# Single replacements in a minibinder against an HTH hxlR-type domain-containing protein

The target was an HTH hxlR-type domain-containing protein.

Target sequence: MVSQTEPAAGNQTVSNGWDRDLVPDTRGETRHPEPTCPVEVALAAVGGRWTTLLLRELMHGPRSFGQLRAALPALSAKVLSERLTRLALDELIECRRQKGFPSHTVYRLTAAGQTLKPLLIELYRTGDALLRETSAHCGRSGT

Starting binder sequence: GMSAERLAEFLEILAEHLEDGPDDSYEVRFSIRALREIAELARREGARPGKAALREYLRYQDEVYGNY

The predicted pose of the binder on its target:
């Protein structure tokens, strides 16, 4: 049943490593993309520039709305609220009421949200590598 | 998942944040109203209809304002 295929019979076929590692099951096939494809799930979770910055801030611990506004000053309150809403809808964050007077809420990552940490790290590393590979336009500006 | 009450409370807290802020534009006022209406829907009809209405609202915001 299980056979050890010739891993390198002189050359690689069209079905070599790139298709097995990237499309391990039918959920990931490009002919029939599914919302349950793990890649699509991950992309939906981090979709958009502001979403990854928000997630990164929350990796440091719970934050109030005001703390998030201060950490992401270019992000309007409306857009911040919409990003928080999407993350909550996807169960990646939760809010909790903090005791005190006046009471206030903090936002934090759920266990599911915490699983995104390796992806955020790889996004940074890959972006950094892309910047180095595409920096051929440097040095033209005068000042 | 999030219960109807937790969803409603989450949305009302966000509406308060927006209402307490300095932006009084039409789009912010619309967002405040929509969040509160969806919170009421969730309490009245349950978490599933509340989440469905919220997904529709978020899709509308992406299409109209290009928030993506």
């Amino acid at each position: 049943m299980v056979s050890q295929t010739e891993p390198a019979a002189g050359n690689q076929t069209v079905s070599n490593g790139w298709d097995r590692d990237l499309v391990p099951d039918t959920r990931g096939e490009t002919r029939h993309p599914e919302p349950t494809c793990p890649v699509e799930v991950a992309l939906a979770a981090v979709g958009g520039r502001w979403t990854t910055l928000l997630l990164r801030e929350l990796m440091h611990g719970p934050r109030s709305f005001g703390q998030l506004r201060a950490a992401l000053p270019a992000l309007s309150a409306k857009v911040l609220s919409e990003r928080l809403t999407r993350l909550a809808l996807d169960e990646l964050i939760e809010c909790r009421r903090q005791k005190g007077f006046p009471s206030h809420t903090v936002y934090r990552l759920t266990a599911a949200g915490q699983t995104l940490k390796p992806l955020l790290i790889e996004l940074y590393r890959t972006g950094d590598a892309l910047l180095r590979e595409t920096s051929a336009h440097c040095g033209r500006s005068g000042t | 998942g999030m219960s109807a009450e937790r969803l409603a409370e989450f949305l009302e807290i966000l509406a308060e944040h927006l209402e307490d802020g300095p932006d009084d534009s039409y789009e912010v006022r619309f967002s405040i109203r929509a969040l509160r209406e969806i919170a009421e829907l969730a309490r009245r009809e349950g978490a599933r209809p509340g989440k469905a209405a919220l997904r529709e609202y978020l899709r509308y915001q992406d299409e109209v304002y290009g928030n993506y």

All structures described here, like every gain, loss and neutral effect, were computed rather than measured.

## 1. H17Y

Binder H17, in helix 1, rested against target F65 and was replaced by tyrosine. Predicted affinity was far lower, and the starting design remained the incumbent. No reliable binding pose emerged, so new contacts could not be assigned. The larger ring may have been too bulky for this site.

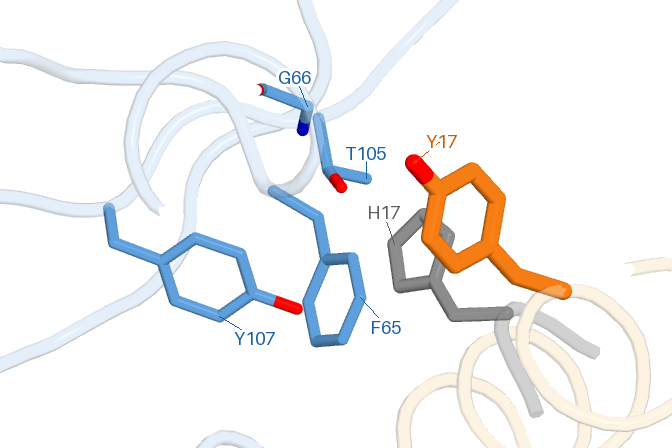
H17Y laid onto the incumbent's pose, with the old side chain in gray, the new one in orange and target F65, G66, T105 and Y107 in blue. Each close-up shows one of several predicted models, with close polar atoms joined by dashes; the text counts only contacts that most of the models share.

## 2. L54M

In binder helix 3, methionine replaced L54, which lay against target T85 and L89. The replacement was predicted to be strongly deleterious and was discarded. The binder could not be placed with confidence. Since methionine is also hydrophobic, leucine's compact, branched shape probably mattered.

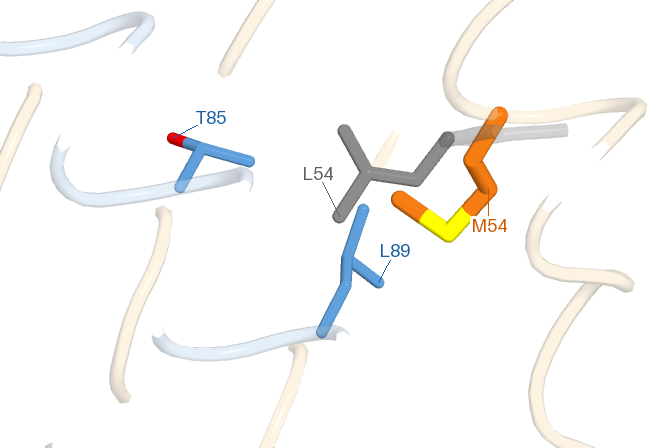
L54M beside target T85 and L89.

## 3. M2W

M2, in the binder's N-terminal loop, contacted target A88 and was changed to tryptophan. This design was a poorer predicted binder than the incumbent. W2 still touched target A88 and added a hydrogen bond to its backbone, while binder L14 gained contact with target T85. These additions did not explain the decline.

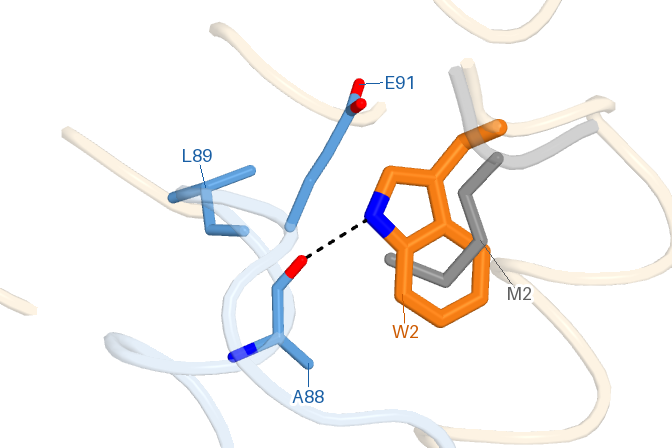
M2W with target A88, L89 and E91.

## 4. M2V

The same methionine, next to target A88, was replaced by valine. Predicted affinity was lower than the incumbent's. V2 only grazed target E91. Binder I13 gained contact with target R97, but binder L54 lost its contact with target L89, and binder R55 its salt bridge to target D90. Methionine's flexible chain may suit this position better than either a short branch or a bulky ring.

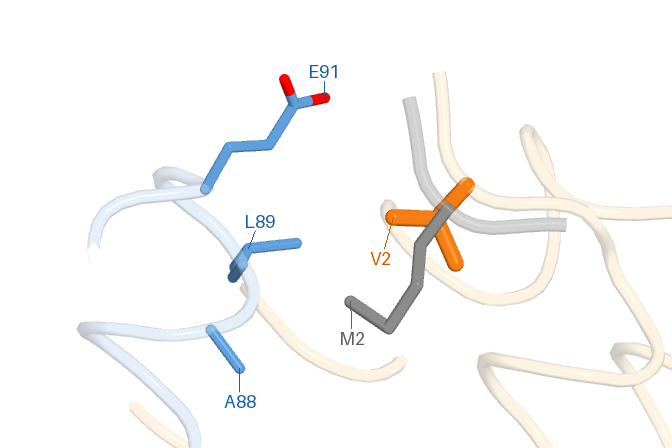
M2V near target A88, L89 and E91.

## 5. F10Y

Binder F10, in helix 1, sat among target L84, T85, A88, C95 and Y107, and tyrosine added a hydroxyl to its ring. This was predicted to impair binding severely, so the incumbent stood. No dependable pose was obtained. The largely nonpolar pocket probably offered the hydroxyl neither room nor a hydrogen-bond partner.

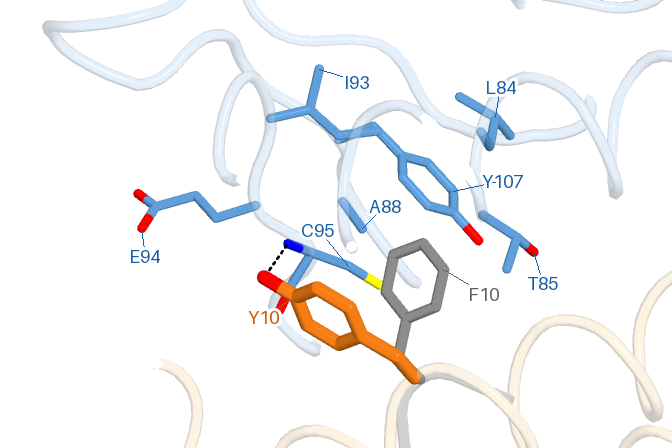
F10Y among target L84, T85, A88, I93, C95 and Y107.

## 6. E9K

E9K reversed the charge of a binder helix 1 residue that lightly touched target R97. The effect was predicted to be neutral, and the replacement was not kept. K9 had no stable target contact. Elsewhere, binder L14 met target T85 and binder Y57 hydrogen-bonded to target E82, while binder V28 and R55 lost their contacts with target K78 and D90, respectively. These changes may have offset one another.

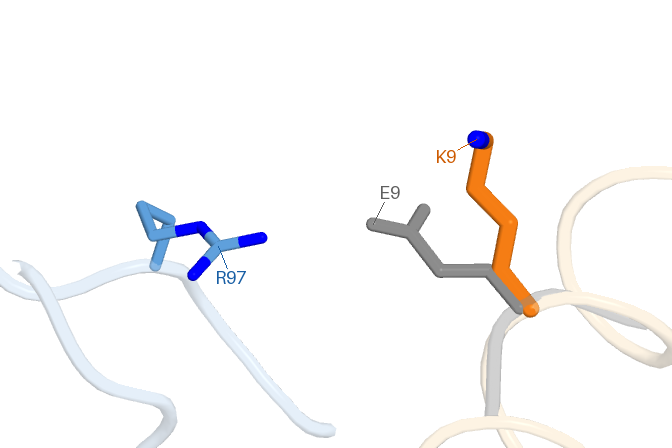
E9K and target R97.

## 7. L11S

Serine replaced binder L11, a helix 1 residue in marginal contact with target T85. The design was a poorer predicted binder and was set aside. S11 made no persistent target contact. Binder I13 and E16 engaged target R97, and binder L14 gained target T85 but lost target F65. Leucine may have supported the binder's own hydrophobic core, helping to position helix 1.

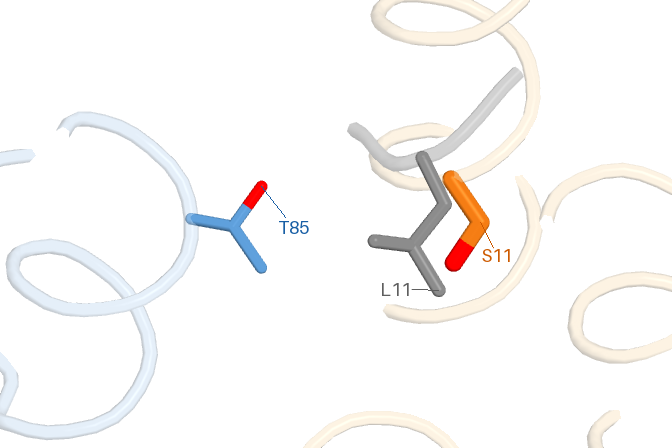
L11S next to target T85.

## 8. G21D

Binder G21, in the loop after helix 1, had no lasting target contact and was replaced by aspartate. Predicted affinity was much higher, and this design became the incumbent. D21 formed a salt bridge with target R69 and touched target A77. The gain probably came from placing a carboxylate near a positive charge that glycine could not engage.

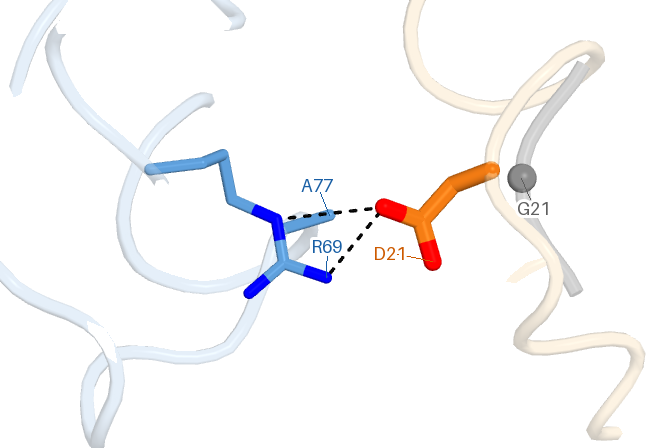
G21D with target R69 and A77.

## 9. L11Q

On the G21D background, glutamine replaced binder L11, which only brushed target T85. The replacement was predicted to be strongly deleterious and was dropped. The complex could not be modelled reliably. Both a small and a larger polar residue had now fared poorly here, consistent with a structural need for a hydrophobic side chain.

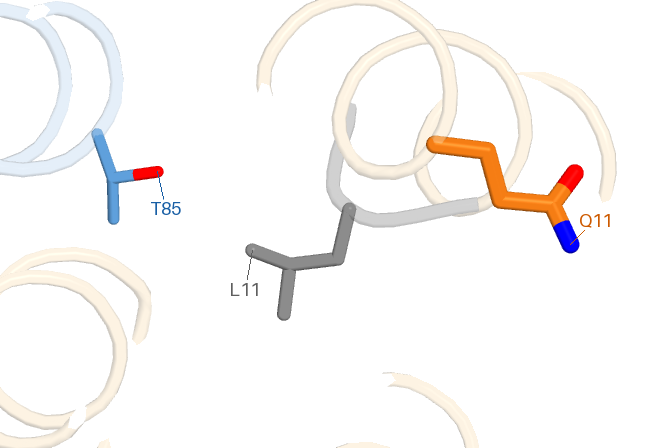
L11Q laid onto the incumbent's pose, beside target T85.

## 10. F10L

Leucine replaced binder F10 in the pocket formed by target L84, T85, A88, C95 and Y107. This was predicted to impair binding, and phenylalanine was retained. L10 kept only target A88, although binder L14 gained target L84 and T85, and binder H17 hydrogen-bonded to target Y107. Together with F10Y, this suggested a pocket best filled by a large, entirely nonpolar ring.

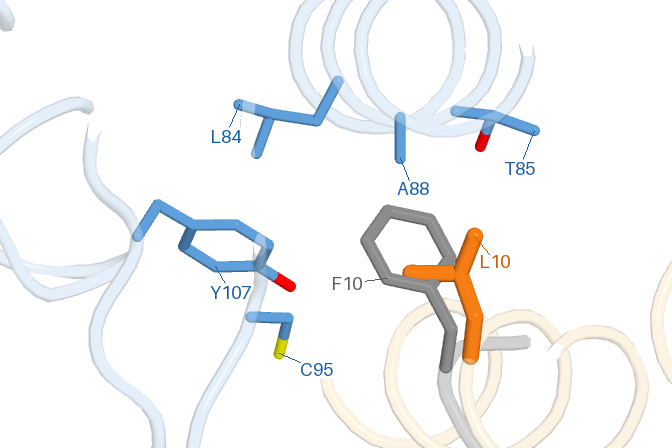
F10L among target L84, T85, A88, C95 and Y107.

## 11. L54K

Binder L54, which contacted target T85 and L89, was changed to lysine. Predicted affinity fell far below the incumbent's. K54 formed a salt bridge with target D90, but the pose shifted. Binder L7, F10 and L14 gained target L89, I93 and L84, respectively, whereas binder K51 and R55 lost target L89 and binder L58 lost target E82. As L54M also suggested, leucine seemed to seat helix 3 in a way that longer, unbranched chains could not.

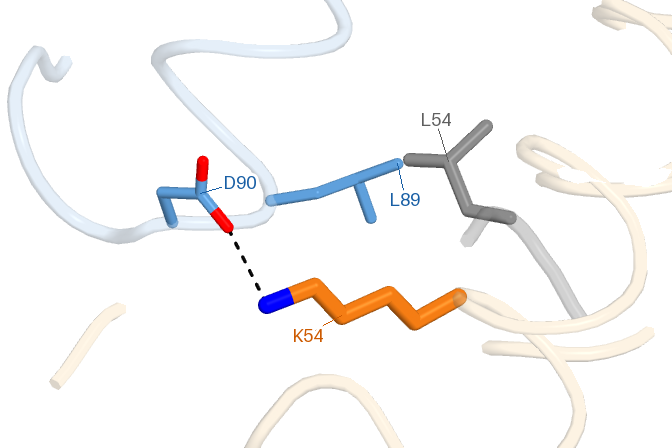
L54K with target L89 and D90, the old binder laid onto the new pose.

## 12. H17N

Asparagine replaced binder H17, which lay against target F65. The replacement was predicted to be beneficial, making G21D+H17N the incumbent. N17 kept that contact and hydrogen-bonded to target T105 and Y107. Binder F10, I13 and L18 gained target I93, C95 and F65, respectively, while binder D21 lost target A77. In contrast to tyrosine, the small amide probably let helix 1 settle closer while pairing with nearby polar groups.

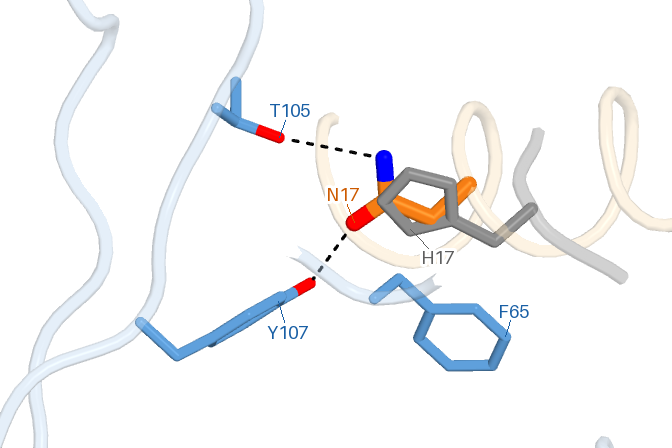
H17N with target F65, T105 and Y107.

## 13. F30Y

Binder F30, in helix 2, had no stable target contact and was changed to tyrosine. Predicted affinity was about the same, and the incumbent stayed. Y30 did not engage the target either, which probably explains why a hydroxyl was tolerated here but not at binder position 10.

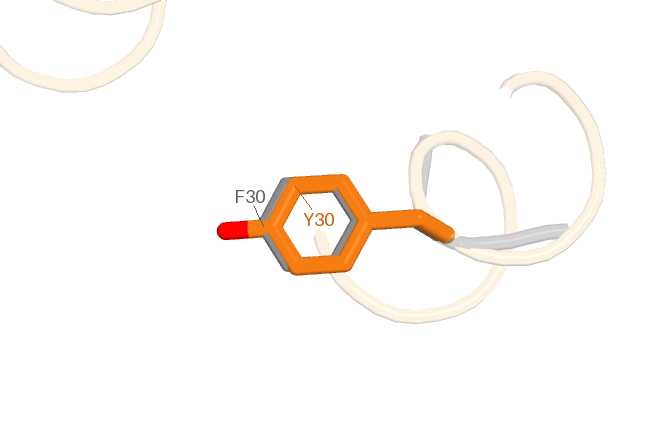
F30Y, with no target residue near enough to be drawn.

## 14. P49A

Alanine replaced binder P49, a helix 3 residue without a consistent partner on the target. This was predicted to be neutral and was not carried forward. A49 likewise had no partner, and proline's backbone constraint appeared dispensable.

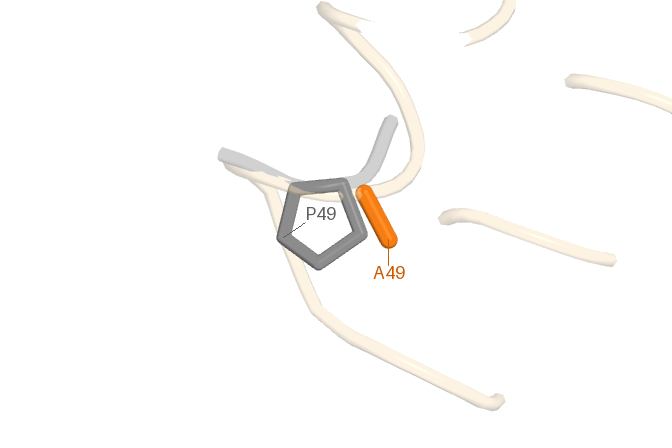
P49A, with no target residue close enough to show.

## 15. Q61M

Binder Q61, in helix 3, hydrogen-bonded to target K78 and touched target E82 before its replacement by methionine. The design was a comparable predicted binder and did not displace the incumbent. M61 lay against target K78 without the hydrogen bond or the E82 contact. Nonpolar contact with the lysine's chain may have compensated.

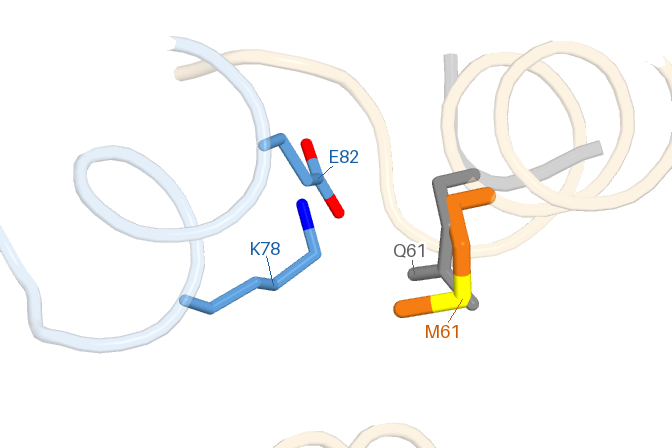
Q61M beside target K78 and E82.

## 16. E40R

E40R reversed a charge in binder helix 2, at a position with no sustained target contact. Predicted binding was essentially unchanged, and the incumbent was kept. R40 also stayed clear of the target, suggesting that charge here mattered little.

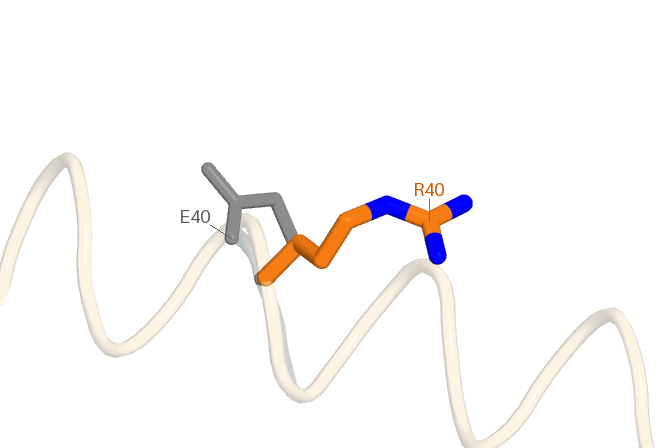
E40R, with no target residue within drawing range.

## 17. G1N

Asparagine replaced the binder's N-terminal G1, which skimmed target E91. The predicted effect was neutral, leaving the incumbent in place. N1 made a backbone hydrogen bond with target E91, while binder D62 lost its salt bridge to target R86. The gain and loss may have cancelled.

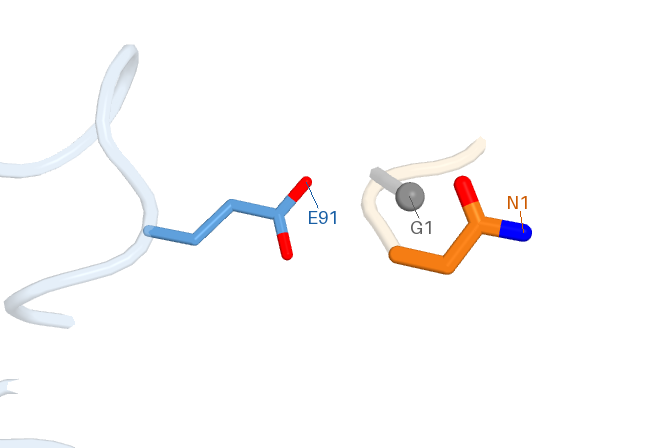
G1N next to target E91.

## Final design and interface preferences

The best design was G21D+H17N, a far better predicted binder than the starting sequence, with a confidently modelled interface.

Final binder sequence: GMSAERLAEFLEILAENLEDDPDDSYEVRFSIRALREIAELARREGARPGKAALREYLRYQDEVYGNY

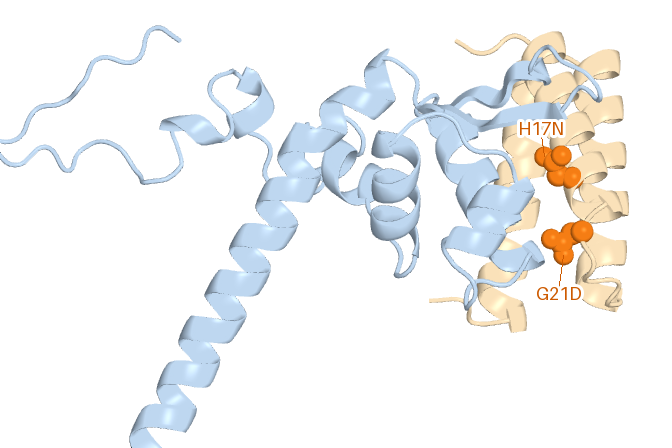
The final complex, with the target in pale blue, the binder in pale orange and the G21D+H17N side chains as orange spheres.

Binder helices 1 and 3 carried most of the modelled interface. Along helix 1 and the following loop, the predictions favored phenylalanine at position 10 in the pocket around target L84, I93, C95 and Y107, a small amide at 17 to hydrogen-bond with target T105 and Y107, and a carboxylate at 21 facing target R69. They also favored leucine at binder position 54 against target T85 and L89, methionine at 2 beside target A88, and leucine at 11, probably for internal support.

Binder I13, L14, L18 and L58 added nonpolar contacts, and binder R6, E16 and D62 formed salt bridges with target E94, R97 and R86, respectively, but none of these positions was varied. Binder positions 1, 9, 30, 40, 49 and 61 each tolerated the one replacement tried, without predicted benefit.

The predictions disfavored tyrosine at binder positions 10 and 17, leucine at 10, polar residues at 11, long unbranched chains at 54, and tryptophan or valine at 2. Overall, they favored keeping the shape of the hydrophobic contacts and adding short polar side chains where the target offered a nearby partner.